Designing an antibody Fv against a mycobacterial BON domain-containing protein

Target, a BON domain-containing protein from Mycobacteriaceae: MSTAQQAYDVLDRLDASGDRCTVAYQLADGTTRSIEGTMSTTEARVAVAVAADLGATRITIGRFDS

Starting antibody, heavy and light variable domains: VH: EVKLVESGPELKKPGETVKISCKASGFTDTYYLTNWVKQAPGKGLKWMGWINVNTGETTYADDFKGRFAFSLETSASTAYLQINNLKNEDTATYFCARITVKYTGLVYWGQGTTLTVSS VL: DIVMTQAPATLSVTPGDRVSLSCRASQSLDFPPYWYQQKSHESPRLLLKYGSILMSGIPSRFSGSGSGSDFTLTINSVEPEDVGMYYCQNIGGGSFTFGGGTKLEIK

Co-folded model of the target and the binder:
Amino acid sequence: MSTAQQAYDVLDRLDASGDRCTVAYQLADGTTRSIEGTMSTTEARVAVAVAADLGATRITIGRFDS
Amino acid sequence: EVKLVESGPELKKPGETVKISCKASGFTDTYYLTNWVKQAPGKGLKWMGWINVNTGETTYADDFKGRFAFSLETSASTAYLQINNLKNEDTATYFCARITVKYTGLVYWGQGTTLTVSS
Amino acid sequence: DIVMTQAPATLSVTPGDRVSLSCRASQSLDFPPYWYQQKSHESPRLLLKYGSILMSGIPSRFSGSGSGSDFTLTINSVEPEDVGMYYCQNIGGGSFTFGGGTKLEIK
Repeated sequence: MSTAQQAYDVLDRLDASGDRCTVAYQLADGTTRSIEGTMSTTEARVAVAVAADLGATRITIGRFDS
Repeated sequence: EVKLVESGPELKKPGETVKISCKASGFTDTYYLTNWVKQAPGKGLKWMGWINVNTGETTYADDFKGRFAFSLETSASTAYLQINNLKNEDTATYFCARITVKYTGLVYWGQGTTLTVSS
Repeated sequence: DIVMTQAPATLSVTPGDRVSLSCRASQSLDFPPYWYQQKSHESPRLLLKYGSILMSGIPSRFSGSGSGSDFTLTINSVEPEDVGMYYCQNIGGGSFTFGGGTKLEIK
């Protein structure tokens, strides 16, 4: 299962709750990037797609009650 | 074949209501946003907002918070744009466009629906 | 909503010219924008995703660059078929606003 698919699976579970989330990802050289602020699961899917296209080796979805 | 087919041209008078449809076929991805985009004659593209076809969640651009409503008929794979209390400035071509959010930024466009509002 | 500002409004060029189209966002973007081409009476066509990634079937004379709030679409050697409108679009933050567009025309 790809890094992106794992993140999408998390987002699929969050869709029903309406919770906001955060997105962070790690590049092949070990550096990490965090998208500023919380976002909807819809916004997070866009971020995951971009991170995957950039070759991220790890994508992390954080959960927050909203 | 993946495609979006919009309803035909509309001729309306000010004060009336229009409902434009966008029927999707051939889509197999698990998640989509249907965007609505206005283009007045000779003008640029204006993003109106989107509807999440899986959840029904909507977002409207600031200029389109009011007379405009997005909806779904999931059983018919169809999204709708409704415009109430039509005004002459609503004269435009209205596009639907789907963004798939699984792995890629692929975008699919409908052919556009021309709306003319005149007294 | 994020405002996307494109310049110039119109570019009149000769085939073979190298041209650059500007797109500036009202705030720094988390992700570079999409770039579209729209020919008369057609639906828009996606040229570049995420500022610089060329879509399948798009000629290599199209390229993109920029970061933060300042982005550029470059056509290395304009061909007559490139006549049309060019739009940038924000794809982050849930607000997918377009720039006002740049018209490319041939002298």

The site centers on the target helix carrying Thr42, Arg45, Val46, Val50 and Asp53, with Tyr8 and Ile35 nearby. At the start, heavy Asn52 and Glu57 hydrogen-bond to Thr42, heavy Tyr31 and Val101 rest against Arg45, and light Lys49 and Tyr50 engage Asp53. Residues are numbered sequentially along each chain, and those without a heavy or light label are the target's.

All structures and binding effects here are computed, not measured. Each variant is built from and compared with the reference, the best design so far.

What happens with heavy L33P, heavy Y103F and light K49E together?

Prediction: The variant is computed to be strongly unfavorable, with no reliable binding pose. Heavy Leu33 had rested on Thr42, while heavy Tyr103 only grazed Gln5 and Tyr8. Light K49E replaces the salt-bridge partner of Asp53 with a like charge, a plausible cause, though the edits are not separated.

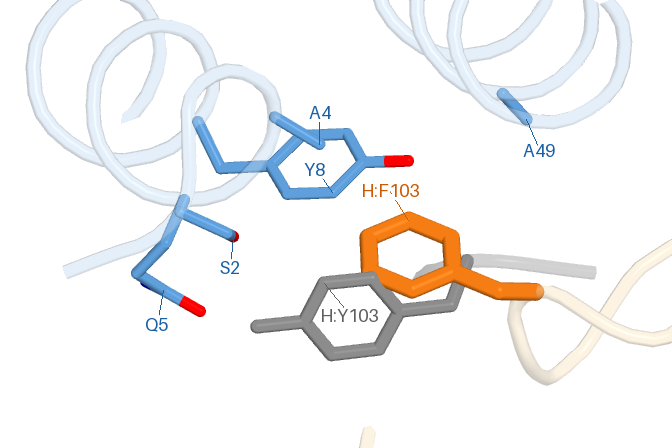
Heavy Y103F, overlaid on the earlier pose near Gln5 and Tyr8, with the old side chain gray, the new one orange and target residues blue. The close-ups each come from a single predicted structure, whose polar contacts are dashed; a bond that most other predictions lack is treated as absent in the text.

What does heavy N52G, in CDR-H2, do?

Prediction: This edit is computed to be unfavorable. Glycine lacks the amide that hydrogen-bonded to Thr42, and the pose becomes uncertain, suggesting that the asparagine helps position the antibody.

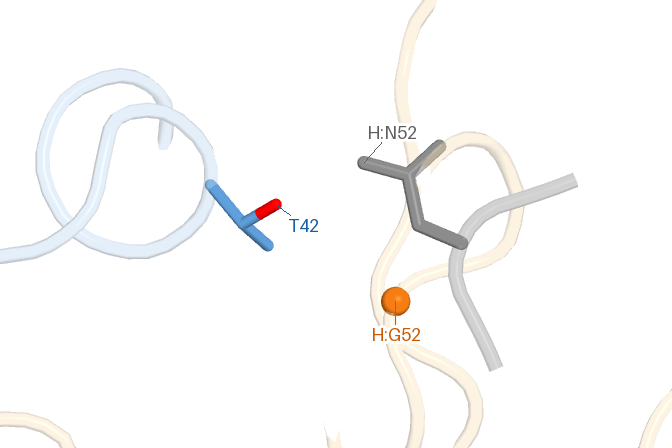
Heavy N52G beside Thr42.

How do heavy E57Q and light G94R fare?

Prediction: The pair is computed to be about neutral, so the reference stays. Heavy Gln57 keeps the hydrogen bond to Thr42 and adds one to Ser40. Light Arg94 lies against Glu43 and bonds to the Glu36 backbone. These additions bring no net gain.

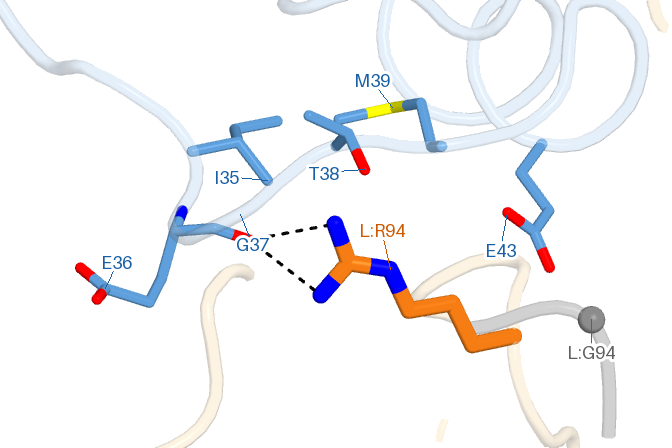
Light G94R near Glu36 and Glu43.

What follows from light D30L, in CDR-L1?

Prediction: The change is computed to be strongly favorable and becomes the reference. The aspartate leaned on Ile35; leucine covers Tyr25, Ser34 and Ile35, and its backbone hydrogen-bonds to Tyr25. This largely nonpolar patch probably suits a hydrocarbon better than a carboxylate, which is costly to strip of water. Elsewhere, heavy Leu33 moves from Thr42 to Val46, and heavy Val101 gains Val46 while losing its backbone bond to Tyr8.

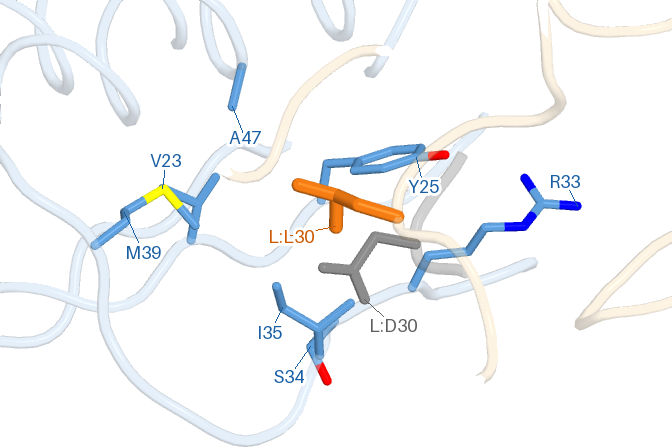
Light D30L near Tyr25, Ser34 and Ile35, with the old binder overlaid on the new pose.

What about heavy V101A with light Y50W?

Prediction: Together they are computed to be strongly unfavorable. Light Trp50 preserves the tyrosine's contacts with Val50, Asp53 and Leu54. Heavy Ala101, however, only brushes Arg45 and Val46, where valine fitted closely. That lost packing is the likelier cause, although neither edit is tested alone.

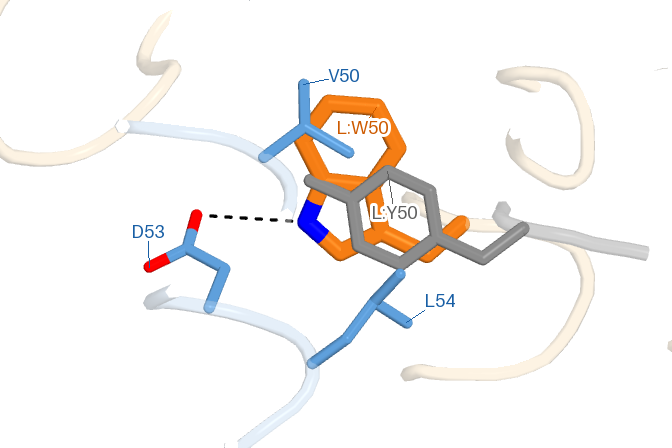
Light Y50W beside Val50, Asp53 and Leu54.

How does a variant with heavy N52R, light F31Q and light Y50K compare?

Prediction: It is computed to be strongly unfavorable, and no dependable pose emerges. Light Phe31 and Tyr50 had laid aromatic rings over the nonpolar surface around Val50, and both become flexible and polar. Heavy Arg52 also puts a long, charged group at the Thr42 contact. Any of these could contribute.

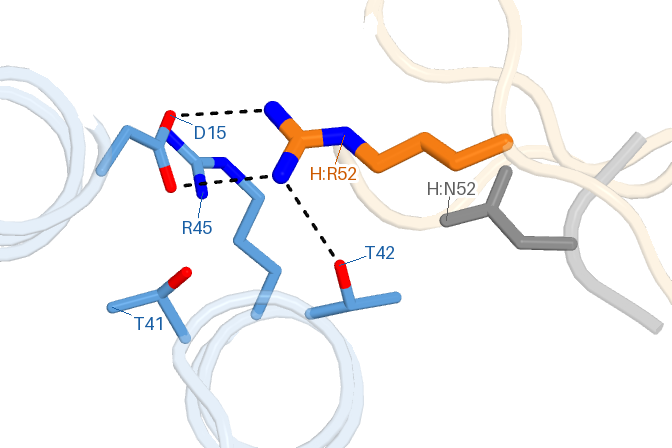
Heavy N52R near Thr42 and Arg45.

What is the effect of heavy N52D alone?

Prediction: The computed effect is strongly unfavorable. Aspartate touches and hydrogen-bonds to Thr42 just as asparagine did, so the contacts do not explain the drop. Partly burying a charge may be the cost.

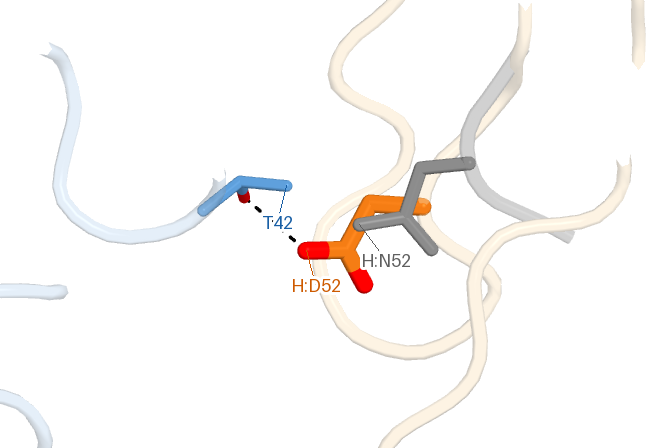
Heavy N52D beside Thr42.

And heavy N52D combined with light L29G and light Y50Q?

Prediction: This combination is computed to be unfavorable. Heavy Asp52 still bonds to Thr42, but light Gln50 gives up the tyrosine's hydrogen bond to Asp53 and its contact with Leu54. Light Gly29 makes no lasting contact, and neighboring light Leu30 lets go of Tyr25 and Ser34, perhaps because glycine loosens the loop.

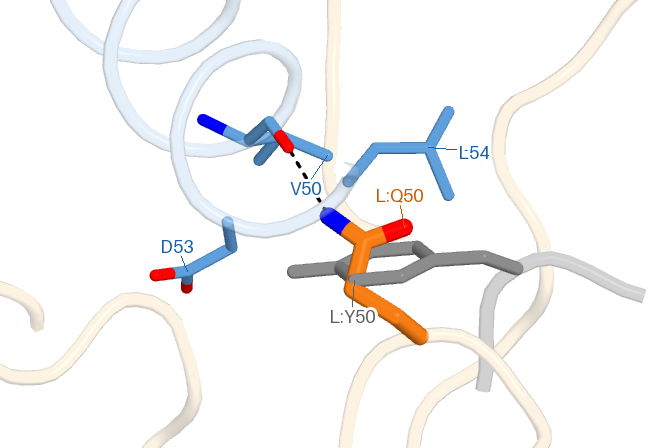
Light Y50Q near Val50, Asp53 and Leu54.

What does heavy V101I, in CDR-H3, do?

Prediction: On this reference, the edit is computed to be unfavorable. Isoleucine meets Arg45 and Val46 as valine did, so its extra carbon finds no new partner. The contacts leave the penalty unexplained.

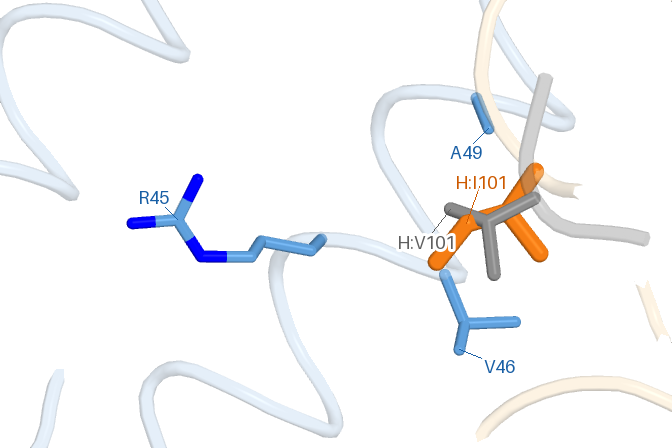
Heavy V101I near Arg45, Val46 and Ala49.

How do heavy N52D, V101I and T104R work together?

Prediction: The set is computed to be unfavorable. Heavy Asp52 disengages from Thr42, and heavy Ile101 trades Arg45 and Val46 for Ala49. Heavy Arg104 could in principle pair with Asp53, yet it only skims that residue, as threonine did.

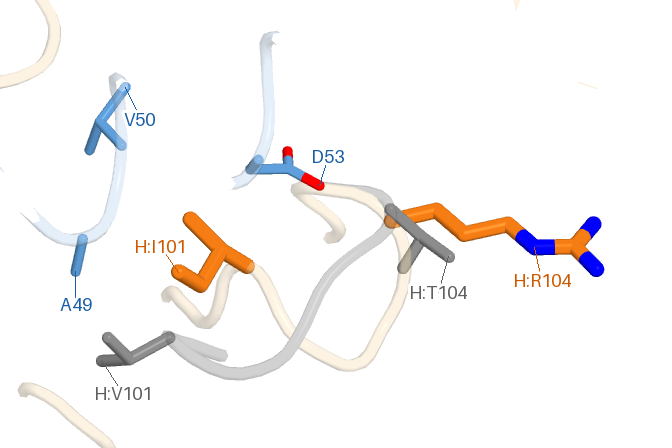
Heavy V101I and T104R near Ala49, Val50 and Asp53, with the old binder overlaid on the new pose.

What comes of heavy L33W with light L30I?

Prediction: The computed result is essentially unchanged, and the reference stays. Heavy Trp33 spreads from Val46 onto Arg45 and Ala49, but the pose shifts and heavy Asn52 loses Thr42. Light Ile30 keeps Ile35, leaves Tyr25 and Ser34, and makes a backbone bond to Arg33. Gains and losses appear to cancel.

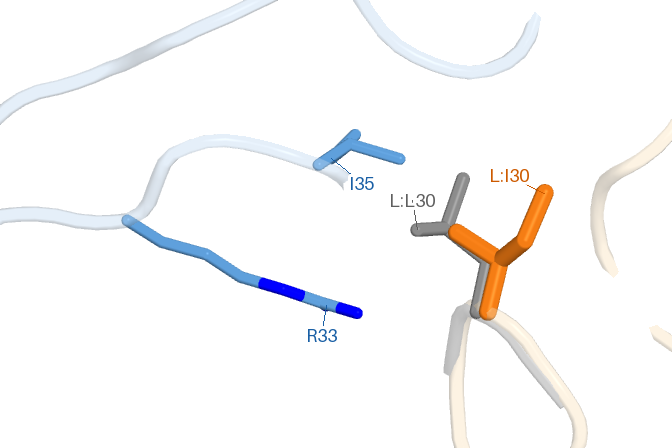
Light L30I near Arg33 and Ile35, with the old binder overlaid on the new pose.

What happens with heavy N52K and light L29M?

Prediction: These edits are computed to be strongly unfavorable. Heavy Lys52 touches Thr42 without the hydrogen bond and brings its positive charge close to Arg45, where repulsion is likely. Light Met29 makes no lasting contact, though the leucine had only grazed Arg33 and Ile35.

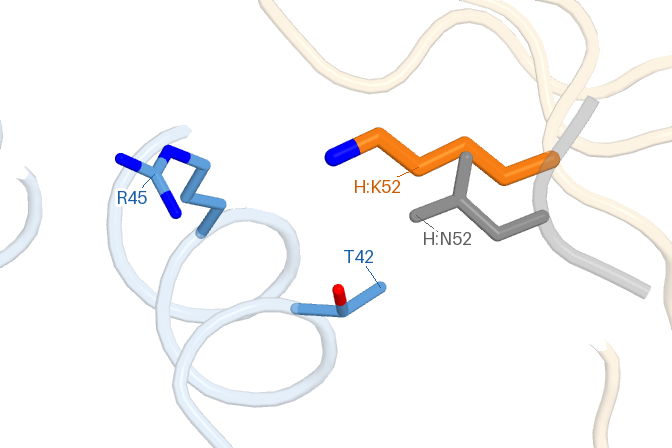
Heavy N52K near Thr42 and Arg45.

How does heavy L33F, in CDR-H1, fare?

Prediction: It is computed to be strongly unfavorable. Leucine sat against Val46, whereas phenylalanine yields no trustworthy pose. Size alone is a poor explanation, since the larger tryptophan is accommodated, albeit with a second edit and a shifted pose.

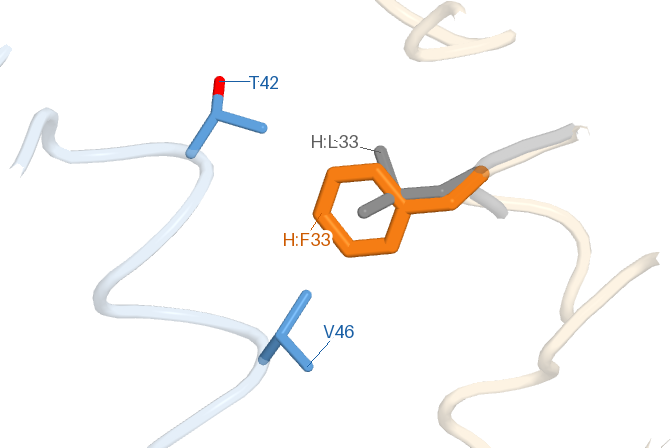
Heavy L33F near Thr42 and Val46, overlaid on the earlier pose.

What about heavy Y31F, in the same loop?

Prediction: The edit is computed to make little difference and is not kept. The ring stays against Arg45 and also touches Thr42, so the tyrosine hydroxyl seems dispensable in this reference.

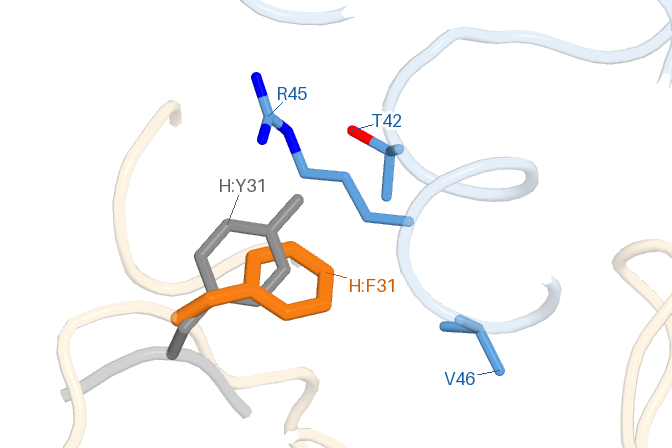
Heavy Y31F near Thr42 and Arg45.

What do heavy K102Y and G105L, both in CDR-H3, do?

Prediction: The pair is computed to be favorable and becomes the reference. Heavy Lys102 no longer had a steady partner, and tyrosine now settles against Tyr8. Heavy Leu105 reaches Val46, Ala49 and Val50, where glycine had no side chain to offer. Added nonpolar contact probably explains the gain, though the credit cannot be divided. Heavy Tyr103 also gains a hydrogen bond to Ser2, while light Leu30 loses its bond to Tyr25.

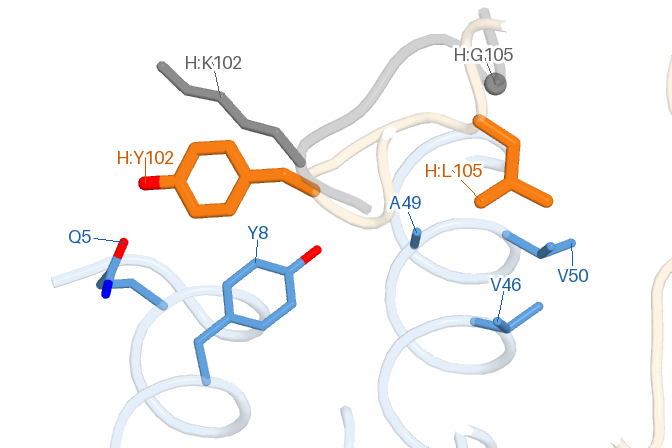
Heavy G105L and K102Y near Tyr8, Val46, Ala49 and Val50, with the old binder overlaid on the new pose.

How does heavy V101I fare alongside light G93L and G94S, in CDR-L3?

Prediction: This variant is computed to be favorable and becomes the reference. Both glycines had scarcely reached Glu43. Light Leu93 now nestles against Met39, Glu43 and Ala47, and light Ser94 hydrogen-bonds to Glu43. Heavy Ile101 keeps Arg45 and Val46. Since V101I alone was unfavorable on an earlier reference, the light edits are the likelier source of the gain, but they are not isolated.

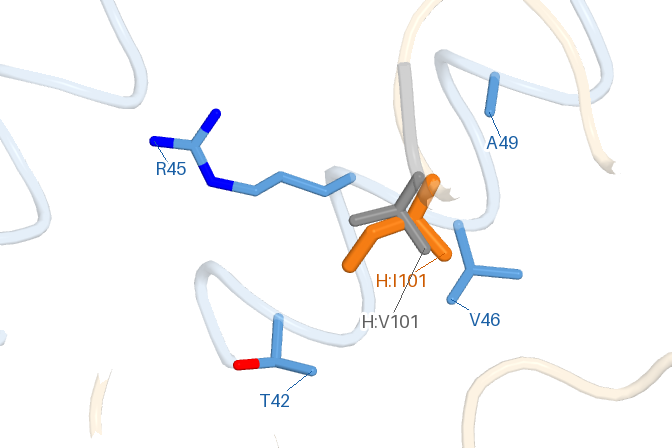
Heavy V101I near Thr42, Arg45, Val46 and Ala49.

The best design carries heavy V101I, K102Y and G105L with light D30L, G93L and G94S. It has a confidently modelled interface and is computed to be far more favorable than the start.

Final antibody: VH: EVKLVESGPELKKPGETVKISCKASGFTDTYYLTNWVKQAPGKGLKWMGWINVNTGETTYADDFKGRFAFSLETSASTAYLQINNLKNEDTATYFCARITIYYTLLVYWGQGTTLTVSS VL: DIVMTQAPATLSVTPGDRVSLSCRASQSLLFPPYWYQQKSHESPRLLLKYGSILMSGIPSRFSGSGSGSDFTLTINSVEPEDVGMYYCQNIGLSSFTFGGGTKLEIK

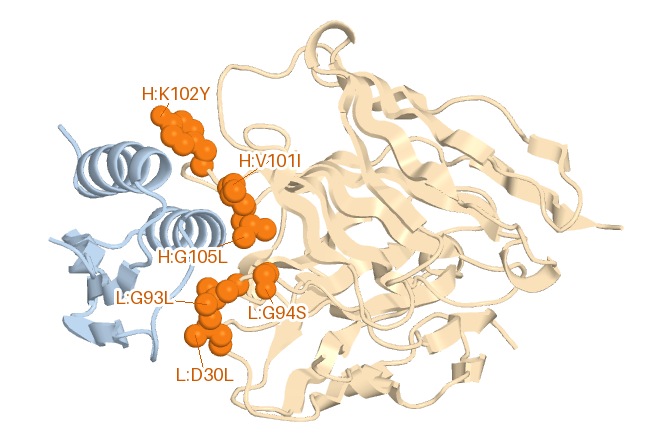
The whole final complex, with the target pale blue, the binder pale orange and side chains that differ from the start as orange spheres.

For this target, the predictions favor nonpolar coverage of the main helix and its flanks, held by well-placed polar contacts. Leucine at light 30, against Ile35, has the clearest support. The favored design also has aromatics at light 31 and 50 over Val50, a branched side chain at heavy 101 against Arg45 and Val46, and rings at heavy 31 and 102 against Arg45 and Tyr8. Leucines replace glycines at heavy 105 and light 93, each supported only in combination.

Among polar contacts, the predictions favor asparagine at heavy 52 for Thr42, retained light Lys49 and Tyr50 for Asp53, and light Ser94 for Glu43. They argue against glycine or a charge at heavy 52 and phenylalanine at heavy 33. With less certainty, because the edits came in groups, they also discourage an acid at light 49, alanine at heavy 101 and polar replacements for the light-chain aromatics.